Redesigning a nanobody against a DUF6794 domain-containing protein

The target is a DUF6794 domain-containing protein from Bacteroidota, and the sequence used may be one domain of a longer protein. Structures and binding outcomes here are all computed, so every effect described is a model's prediction, not a laboratory finding.

Target sequence: MKIILILSAFFIVGQCFAQDPVSDEQSFEERYARNIKKSRINGVYIPKNLDEAMMEVEALSTEEALAKFKSGEEEIVAKRLHFGLGRWIIYNWNLYEGSRFSHYLKELGINHPDDQAKFVIVSLHRKLNNLPLEIDQQISEFQKAREKERLDKIKVIKEEKRIRQNEVP

The binder is a nanobody, numbered sequentially along the chain shown, not by an antibody scheme.

Starting nanobody: QVQLQESGGGLVQAGGSLRLSCAASGTISDFLTMGWYRQAPGKERELVAGIDDDGRTTYADSVKSRFTISRDNAKNTVYLQMNSLKPEDTAVYYCAAFSPKQPFPLYWGQGTQVTVSS

Co-folded model of the target and the binder:
Amino acid sequence: MKIILILSAFFIVGQCFAQDPVSDEQSFEERYARNIKKSRINGVYIPKNLDEAMMEVEALSTEEALAKFKSGEEEIVAKRLHFGLGRWIIYNWNLYEGSRFSHYLKELGINHPDDQAKFVIVSLHRKLNNLPLEIDQQISEFQKAREKERLDKIKVIKEEKRIRQNEVP
Amino acid sequence: QVQLQESGGGLVQAGGSLRLSCAASGTISDFLTMGWYRQAPGKERELVAGIDDDGRTTYADSVKSRFTISRDNAKNTVYLQMNSLKPEDTAVYYCAAFSPKQPFPLYWGQGTQVTVSS
């Protein structure tokens, strides 16, 4: 005697609330805490420090690309490569979401991902040209630039408030 | 292999507008930074505008507020809306794309001429 079990088509269980947005800050903190413990993220090795980061860029680059990079003037090369090498550094080493490398850089006092990428680019350029890295000077310049940007944002906010007040007769 | 095709260049009077397009095709990763560079006669190629796959943008100071870059990720196409054009914007404009797999190689288009007459 065969017993046939008929599973009823469930009606659904799901409550279709539009979920309140989970706090982006809390979600980032949880990902950051996990990511800074990993030696690999998305199959990519994450350097521990500046020396490893510079070695990885060298190892992944052709001699021709490095020679052209080395020969350029530092300020010009850093601006030109902001979207090339700079974005590659940010994405491959997970600097937006967090990684052990971004954590290392934050411990040095370099908090903005664009500055973190520029720090690697400028340091590698100086290394290849047999120049001192001047790490403390680089960090100081990044911090000064971010403070200026912060002050400029305050000035813009005050100007926008003044304009809105003047637009109301 | 990535192939880049620019379009939309031409001759325009100062104060006018142009829209450049660049479509990327071939073997492309999902996370490709794309942008526009330009090279005026006797000058080195310079970054004009760039956009990543998350939509974050960067502009050269000389084009801020006048140029707008945008991206259609489904088509791997970037657009450069160029408004309030000036004679100093005259250059060959190159589309560039950056593979996330390698730190240096940029893929380049053939370039499109933009000429702004006074």
């Amino acid at each position: 005697m065969k017993i046939i079990l008929i599973l009823s088509a469930f009606f659904i269980v799901g409550q279709c609330f539009a979920q309140d947005p989970v706090s982006d800050e809390q979600s980032f903190e949880e990902r950051y805490a996990r990511n800074i413990k990993k030696s690999r993220i998305n199959g990519v090795y994450i350097p521990k420090n500046l020396d490893e980061a510079m070695m990885e860029v060298e190892a992944l680059s052709t001699e021709e690309a490095l020679a052209k990079f080395k020969s350029g003037e530092e300020e010009i090369v850093a601006k030109r490569l902001h979207f090339g090498l700079g974005r590659w550094i940010i994405y491959n080493w997970n600097l937006y979401e967090g990684s052990r490398f971004s954590h290392y850089l934050k411990e040095l006092g370099i908090n903005h991902p664009d500055d973190q990428a520029k720090f690697v680019i400028v340091s590698l350029h100086r290394k290849l040209n047999n120049l001192p890295l001047e790490i403390d000077q680089q960090i100081s310049e990044f911090q000064k630039a971010r403070e200026k940007e912060r002050l400029d944002k305050i000035k813009v906010i005050k100007e926008e408030k003044r304009i809105r007040q003047n637009e109301v007769p | 292999q990535v192939q880049l095709q620019e379009s939309g260049g031409g001759l325009v009077q100062a104060g006018g507008s142009l829209r450049l397009s660049c479509a990327a095709s071939g073997t492309i990763s999902d996370f490709l930074t794309m942008g526009w560079y330009r090279q005026a006669p006797g000058k080195e190629r310079e970054l004009v505008a760039g956009i990543d796959d998350d939509g974050r943008t960067t502009y050269a100071d000389s084009v801020k507020s006048r140029f707008t870059i945008s991206r259609d990720n489904a088509k791997n196409t970037v657009y450069l809306q160029m408004n309030s054009l000036k004679p100093e914007d005259t250059a060959v404009y190159y589309c560039a794309a950056f593979s996330p797999k390698q730190p240096f190689p940029l893929y380049w288009g053939q370039g499109t001429q933009v000429t702004v007459s006074s």

The site on the target is mostly helical and has two characters. One part is a greasy pocket lined by Val57, Leu60, Ala65, Leu66, Phe69 and Leu85, with Ser61 and Thr62 on a loop at its edge. The other is an aromatic and positively charged surface made by Arg80, His82, Phe83, Arg87, Trp88 and Tyr91. In the starting model, the binder's third loop (CDR3) filled the pocket with Phe104, while Pro103 and Phe98 lay against Trp88. In the second loop (CDR2), Asp52 formed a salt bridge with target Arg87, but Arg56 sat near that same arginine with a matching charge. Framework residue Glu44 paired with Arg80.

The first candidate combined threonine 58 to lysine with glutamine 102 to asparagine. Thr58, in CDR2, packed against His82 and Phe83 of the target; Gln102, in CDR3, only brushed Trp88. Predicted binding was improved, and the candidate became the working design. Lys58 kept the packing and added a hydrogen bond to His82, while Asn102 still made only light contact. Thr33 also gained a hydrogen bond to the backbone of Phe83. The longer, polar lysine may have helped, but the two mutations were not separated.

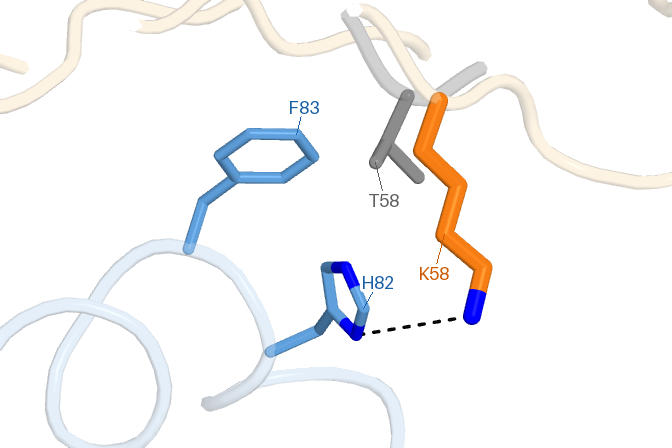
Close-up of threonine 58 to lysine, with the old side chain in gray, the new one in orange, and target residues His82 and Phe83 in blue. Here and below, any dashes link polar atoms that lie close in one sampled model; a bond that most other predictions lack is treated as absent in the text.

Next came glycine 50 to arginine in CDR2 and phenylalanine 104 to tryptophan in CDR3. Gly50 lay close to Phe83 with little real contact, whereas Phe104 was buried among Ser61, Ala65, Leu66, Phe69 and Leu85. The model predicted a large loss, and the working design stayed as it was. No reliable placement of the binder emerged, so there are no new contacts to interpret. Both new side chains are much bulkier than the old ones, which may be the problem, though the pair cannot be untangled.

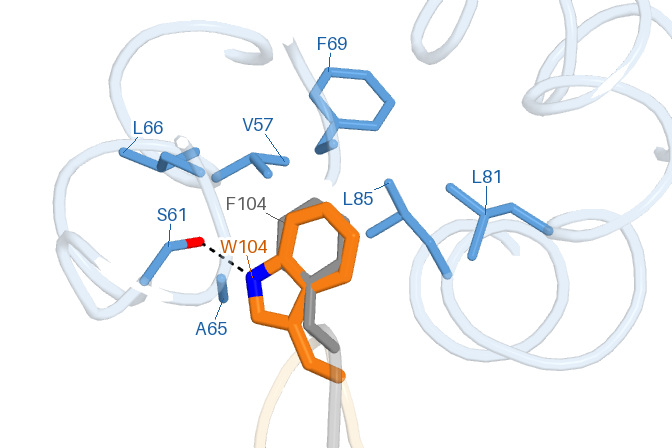
Close-up of phenylalanine 104 to tryptophan, with target residues Val57, Ser61, Ala65, Leu66, Phe69, Leu81 and Leu85.

A single mutation followed in the first loop (CDR1): leucine 32 to phenylalanine. Leu32 packed against Arg87 and Tyr91 of the target. Computed binding went down, and the mutation was not kept. Phe32 held no lasting contact with the target, and Thr33 lost its hydrogen bond to the Phe83 backbone. A new backbone-to-backbone hydrogen bond between Pro103 and Leu85 did not make up for this. An aromatic ring would seem to suit this surface, so the likely trouble was that the ring did not settle there in this version of the interface.

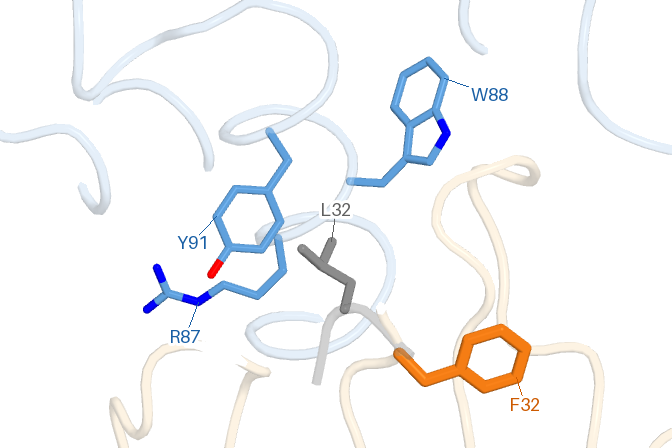
Close-up of leucine 32 to phenylalanine, with target residues Arg87, Trp88 and Tyr91.

The next candidate carried three mutations: arginine 56 to tyrosine, proline 103 to leucine and phenylalanine 104 to leucine. Arg56 packed on Tyr96, Pro103 on Leu60 and Trp88, and Phe104 filled the greasy pocket. Together they were predicted to improve binding, and all three were carried forward. Tyr56 now packed on Phe83 and Arg87, and Leu103 reached Val57, Leu60, Leu85 and Trp88. Leu104 kept most of the pocket contacts but gave up Leu85. Asn102 gained hydrogen bonds to both the side chain and the backbone of Thr62, while the salt bridge from Glu44 to Arg80 was lost. Swapping a positive charge near Arg87 for an aromatic ring probably helped, but no single mutation can claim the gain.

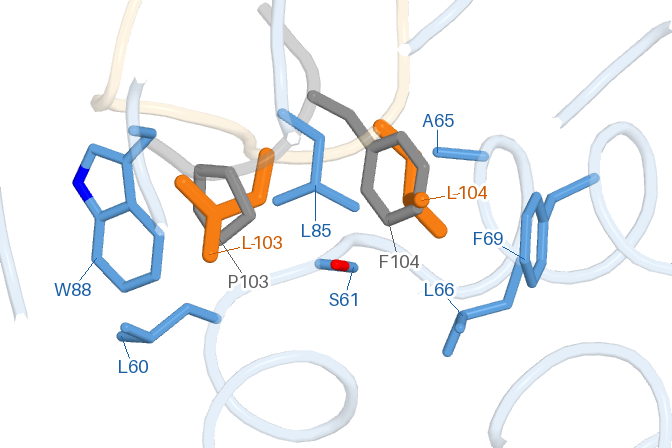
Close-up of phenylalanine 104 to leucine and proline 103 to leucine, with target residues Leu60, Ser61, Ala65, Leu66, Phe69, Leu85 and Trp88.

Then threonine 33 to proline, isoleucine 51 to arginine and leucine 106 to asparagine were tried together. Thr33 packed on Phe83 and Arg87 and hydrogen-bonded to the Phe83 backbone. Ile51 grazed Phe83, and Leu106 grazed Arg80 and Gly84. The trio was predicted to destabilize the complex strongly, and it was dropped. Pro33 kept only the Phe83 packing, Arg51 touched no more than isoleucine had, and Asn106 lost its foothold. Asn102 also lost both hydrogen bonds to Thr62. The salt bridge from Glu44 to Arg80 returned, but evidently could not compensate. Proline's side chain cannot supply the hydrogen bond that threonine made, which may be part of the explanation.

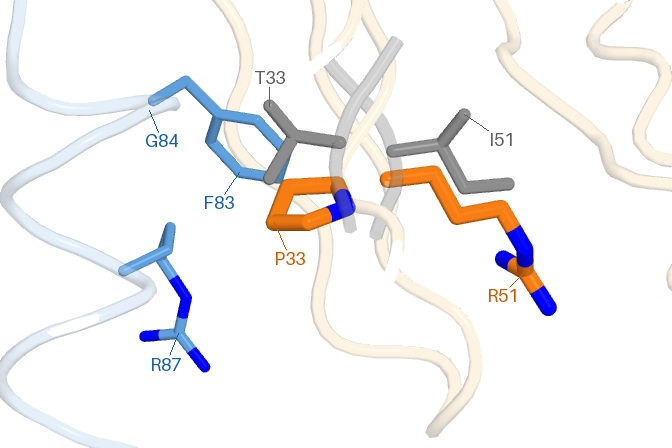
Close-up of threonine 33 to proline and isoleucine 51 to arginine, with target residues Phe83, Gly84 and Arg87.

Leucine 32 to phenylalanine was now tried again, on the changed working design. Here Leu32 packed on Arg87, Trp88 and Tyr91. This time computed binding went up, and Phe32 joined the working design. The ring packed on the same three residues, Pro100 now packed on Trp88, and Leu104 reached Val57. An aromatic side chain is a natural partner for Trp88 and Tyr91 once it can rest on them. The contrast with the earlier attempt suggests that the value of this mutation depends on the residues around it.

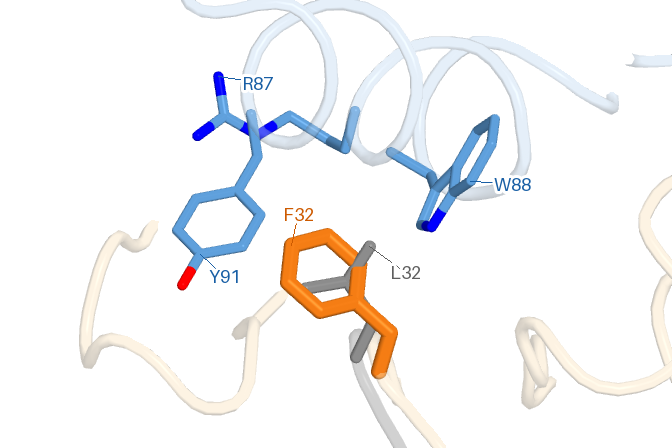
Close-up of leucine 32 to phenylalanine in the updated design, with target residues Arg87, Trp88 and Tyr91.

The following candidate paired tyrosine 56 to arginine with leucine 103 to phenylalanine. Tyr56 packed on Phe83 and Arg87. Leu103 packed on Val57, Leu60, Leu85 and Trp88, and shared a backbone-to-backbone hydrogen bond with Leu60. The model gave a large predicted loss, and the working design was unchanged. Arg56 made only glancing contact with Phe83 and Tyr91, and Phe103 kept just Leu60 and Trp88. Thr33 no longer packed on Arg87, and Asn102 lost part of its hold on Thr62. Returning a positive charge to the neighborhood of Arg87 is a plausible cause, with the change at 103 possibly adding to it.

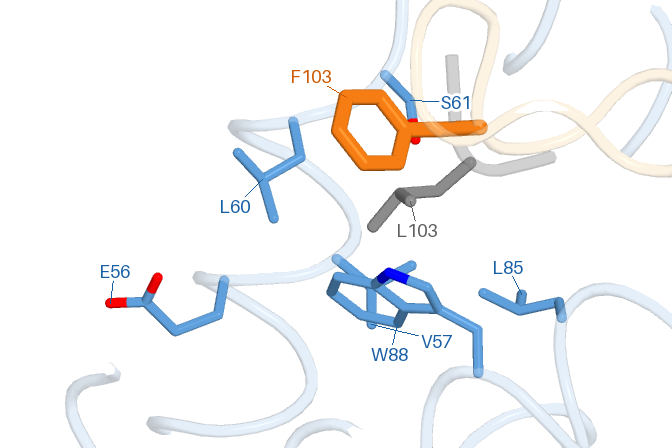
Close-up of leucine 103 to phenylalanine, with target residues Glu56, Val57, Leu60, Ser61, Leu85 and Trp88.

Three CDR3 mutations came next: phenylalanine 98 to leucine, leucine 103 to phenylalanine and leucine 106 to tyrosine. Phe98 packed on Gly84, Leu85 and Trp88; Leu103 had the contacts just described; Leu106 lay lightly against Arg80, Leu81 and Gly84. Predicted binding was sharply reduced, and none of the three was kept. The model could not place the binder with any certainty, so the contacts offer no explanation and the blame cannot be divided.

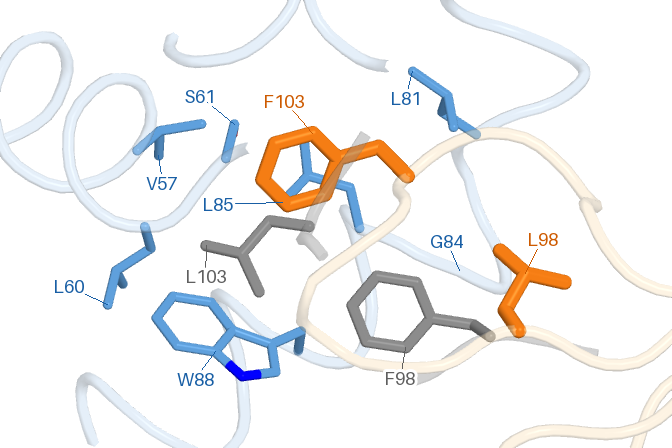
Close-up of leucine 103 to phenylalanine and phenylalanine 98 to leucine, with target residues Val57, Leu60, Ser61, Leu81, Gly84, Leu85 and Trp88.

Another pair joined phenylalanine 32 to tyrosine and aspartate 52 to leucine. Phe32 packed on Arg87, Trp88 and Tyr91, while Asp52 held its salt bridge with Arg87. Together they were predicted to impair binding severely, and the working design stood. Tyr32 kept all three of its partners, and Leu52 packed on Phe83 and Tyr91, but the salt bridge was gone. Thr33 and Tyr56 also stopped packing on Arg87. Losing the negative charge opposite Arg87 is the likeliest reason, although the tyrosine may have contributed.

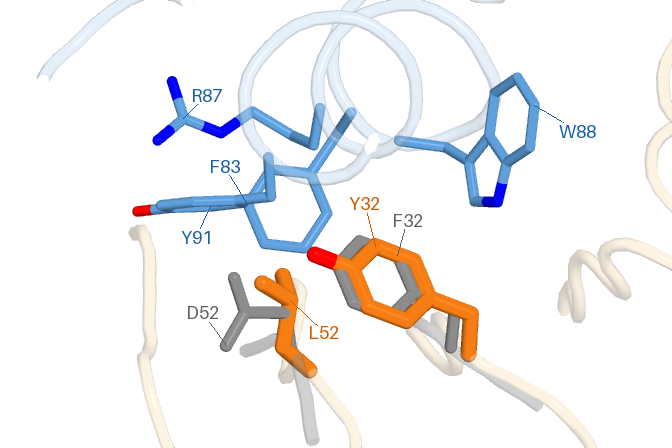
Close-up of phenylalanine 32 to tyrosine and aspartate 52 to leucine, with target residues Phe83, Arg87, Trp88 and Tyr91.

Leucine 103 to valine and leucine 104 to isoleucine were then tested together. Leu103 had its packing and its backbone pairing with Leu60; Leu104 sat among Val57, Ser61, Ala65, Leu66 and Phe69. The result was another large predicted loss, and both leucines remained. The whole binder shifted in the model, and neither new residue kept lasting contact with the target. All four side chains are greasy, so hydrophobicity alone does not seem to be enough; the shape of leucine may matter here.

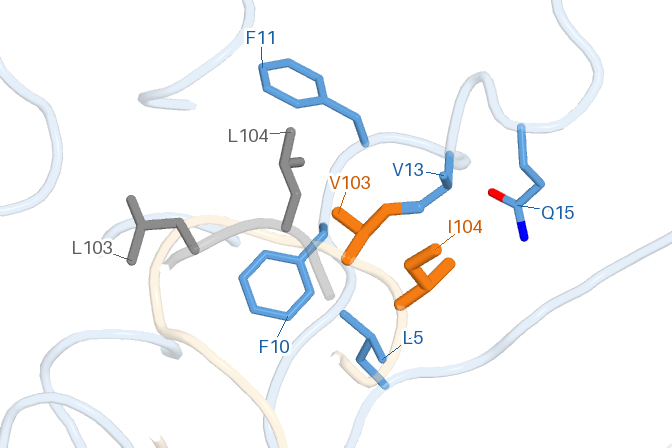
Close-up of leucine 104 to isoleucine and leucine 103 to valine, with the old binder laid onto the new pose and target residues Leu5, Phe10, Phe11, Val13 and Gln15.

A lone mutation, leucine 106 to lysine, probed a residue that only skimmed Arg80, Leu81 and Gly84. It was predicted to destabilize the complex badly, and leucine stayed. The model again found no dependable placement. Putting a positive charge near Arg80 probably invites repulsion. Because nothing else changed, the computed loss belongs to this mutation.

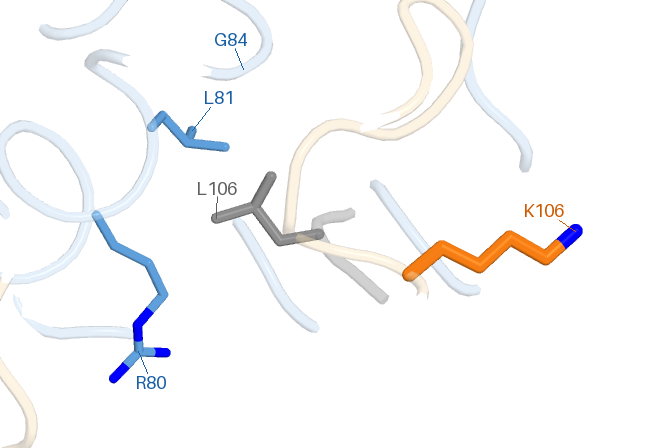
Close-up of leucine 106 to lysine, with target residues Arg80, Leu81 and Gly84.

Leucine 104 to phenylalanine, also on its own, restored the starting residue at a position packed on Val57, Ser61, Ala65, Leu66 and Phe69. Computed binding went down by a wide margin, and the mutation was rejected. Phe104 kept every one of those contacts and added Leu85 and Leu124. Its neighbors paid for it: Asn102 lost its packing on Thr62 and its hydrogen bond to the Thr62 backbone, and Leu103 lost its backbone pairing with Leu60. The larger ring may have filled the pocket at the expense of the loop around it.

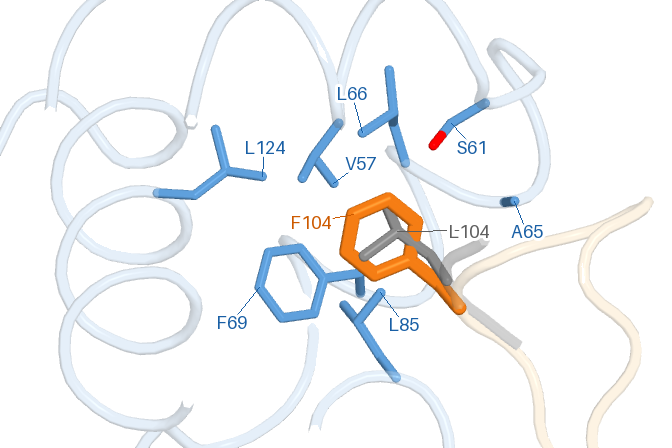
Close-up of leucine 104 to phenylalanine, with target residues Val57, Ser61, Ala65, Leu66, Phe69, Leu85 and Leu124.

The next candidate combined asparagine 102 to glutamine, leucine 103 to proline and leucine 104 to phenylalanine. Asn102 packed on Thr62 and hydrogen-bonded to its side chain and backbone; the two leucines had the contacts already described. Predicted binding was far weaker, and the working design held. Gln102 merely brushed Leu60 and Trp88, and Pro103 kept Leu60 and Trp88 but not the backbone pairing. Phe104 again gained Leu85. Thr33 also lost its hydrogen bond to the Phe83 backbone. Phenylalanine at 104 had already done harm alone, so the other two mutations cannot be judged separately.

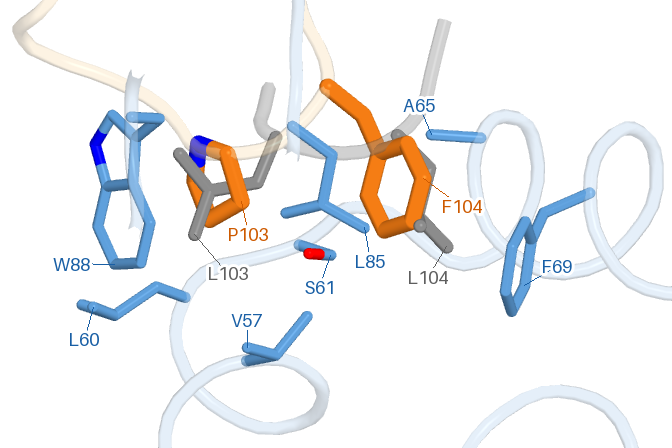
Close-up of leucine 104 to phenylalanine and leucine 103 to proline, with target residues Val57, Leu60, Ser61, Ala65, Phe69, Leu85 and Trp88.

Leucine 103 to isoleucine was paired with leucine 106 to phenylalanine. Leu103 bridged Val57, Leu60, Leu85 and Trp88, while Leu106 made its usual light contacts. The pair brought a large predicted loss and went no further. Ile103 packed on the same four residues but lost the backbone pairing, and Phe106 packed on Gly84. Asn102 lost both hydrogen bonds to Thr62, and Pro100 came away from Trp88. The added bulk at 106 may have disturbed the loop, but the contacts do not settle which change mattered more.

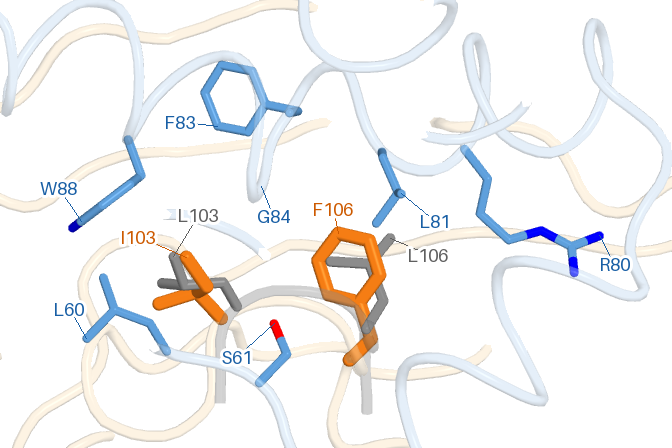
Close-up of leucine 103 to isoleucine and leucine 106 to phenylalanine, with target residues Leu60, Ser61, Arg80, Leu81, Phe83, Gly84 and Trp88.

Aspartate 53 to arginine and proline 105 to glycine were introduced together. Asp53, in CDR2, had no lasting contact with the target, while Pro105, in CDR3, packed on Ala65. The pair was predicted to stabilize the complex, and both mutations entered the working design. Arg53 lightly touched Trp88 and Tyr91, and Gly105 kept only a faint contact with Ala65. Next door, Leu104 gained packing on Leu124 and a hydrogen bond from its own backbone to Ser61. The smaller, more flexible glycine may have let Leu104 settle better, though Arg53 could share the credit.

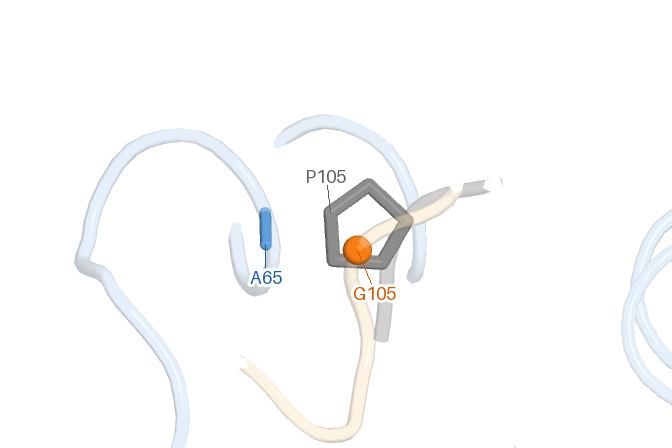
Close-up of proline 105 to glycine, with target residue Ala65.

Phenylalanine 32 to methionine then came with proline 100 to leucine. Phe32 packed on Arg87, Trp88 and Tyr91, and Pro100 on Trp88. Together they were predicted to weaken binding greatly, and neither was adopted. Both new residues kept the old partners, and Asp52 even gained a hydrogen bond to Tyr91. However, Asn102 lost much of its grip on Thr62, and Leu103 lost its backbone pairing with Leu60. Loss of the aromatic ring at 32 may have played a part, but the direct contacts do not explain so large a drop.

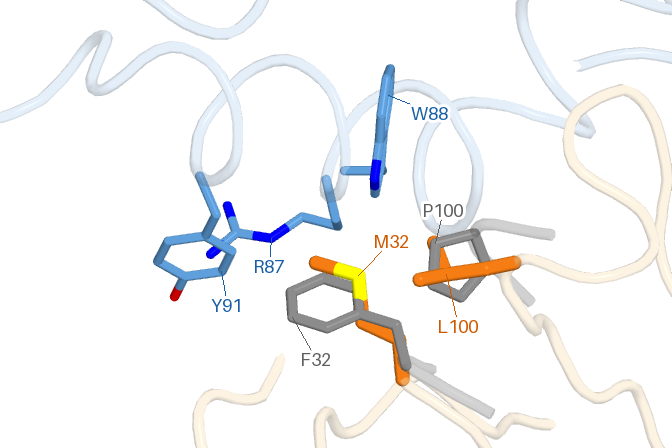
Close-up of phenylalanine 32 to methionine and proline 100 to leucine, with target residues Arg87, Trp88 and Tyr91.

Phenylalanine 32 to tryptophan was combined with asparagine 102 to threonine. Phe32 had the same three partners, and Asn102 still held Thr62 by packing and two hydrogen bonds. The model predicted a steep loss, leaving the working design in place. Trp32 kept Trp88 and Tyr91 but not Arg87, and Thr102 only grazed Thr62. The backbone hydrogen bonds of Leu103 and Leu104 disappeared too, while Lys58 gained a salt bridge with Asp114. The shorter threonine probably could not replace asparagine's bonds, though the larger ring at 32 may also have hurt.

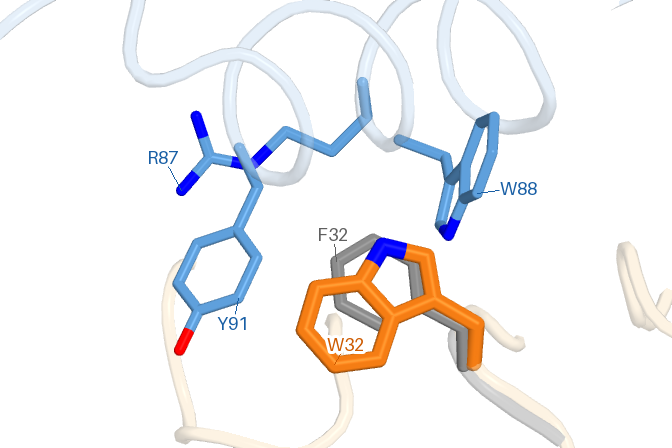
Close-up of phenylalanine 32 to tryptophan, with the old binder laid onto the new pose and target residues Arg87, Trp88 and Tyr91.

The last candidate changed threonine 33 to lysine. Thr33 packed on Phe83 and Arg87 and hydrogen-bonded to the Phe83 backbone. Predicted binding was reduced, though less drastically than in many earlier candidates, and threonine stayed. Lys33 still packed on Phe83 but brought its positive charge close to Arg87. The salt bridge between Asp52 and Arg87 was lost, as was Tyr56's packing on Phe83 and Arg87. Repulsion between like charges is the probable reason.

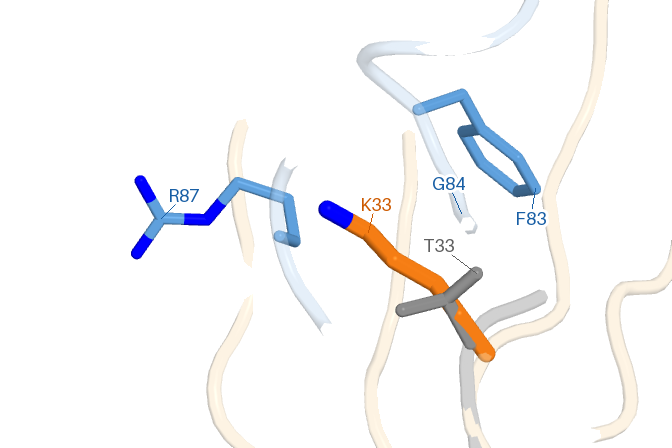
Close-up of threonine 33 to lysine, with target residues Phe83, Gly84 and Arg87.

The best design was therefore the one with arginine 53 and glycine 105, which also carried phenylalanine 32, tyrosine 56, lysine 58, asparagine 102, leucine 103 and leucine 104. Its predicted binding was far better than that of the starting nanobody, and the model was confident of its interface.

Final nanobody: QVQLQESGGGLVQAGGSLRLSCAASGTISDFFTMGWYRQAPGKERELVAGIDRDGYTKYADSVKSRFTISRDNAKNTVYLQMNSLKPEDTAVYYCAAFSPKNLLGLYWGQGTQVTVSS

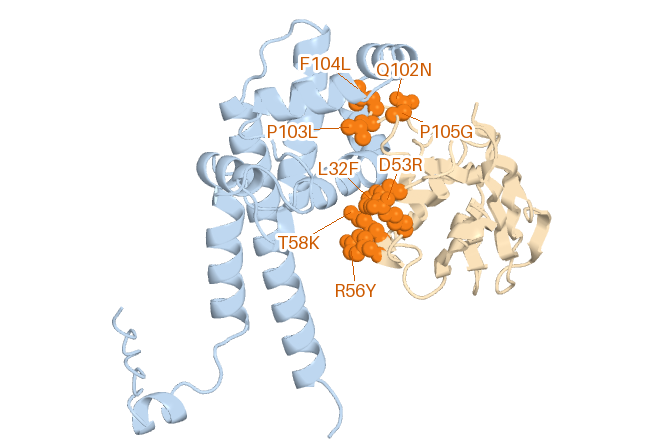
The whole final complex, with the target in pale blue, the binder in pale orange, and the side chains that differ from the start shown as orange spheres.

What does this target want from a binder? The predictions favor a greasy CDR3 tip that fits the pocket without crowding it. Leucine at 104 is the best supported choice, since phenylalanine there was costly even alone. Leucine at 103 also looks right, although its alternatives were always tested alongside other mutations. Beside them, asparagine at 102 appears to suit Thr62, with the same caution. Position 106 touches the target only lightly, yet it did not tolerate lysine, and its other replacements all appeared in losing combinations.

On the charged and aromatic side, the predictions favor phenylalanine at 32, provided the surrounding loops let it rest on Trp88 and Tyr91. They also favor a negative charge at 52 to meet Arg87, and a small, uncharged threonine at 33. Tyrosine at 56 seems better than arginine, though neither swap was tested alone. The main thing to avoid is extra positive charge close to Arg80 or Arg87. That is not a ban on basic residues: lysine 58, beside His82, and arginine 53, near Trp88 and Tyr91, both arrived in candidates predicted to bind better. The broader lesson is to judge a mutation by what its neighbors keep as well as by what it touches, because several replacements held their own contacts while the predicted interface around them came apart.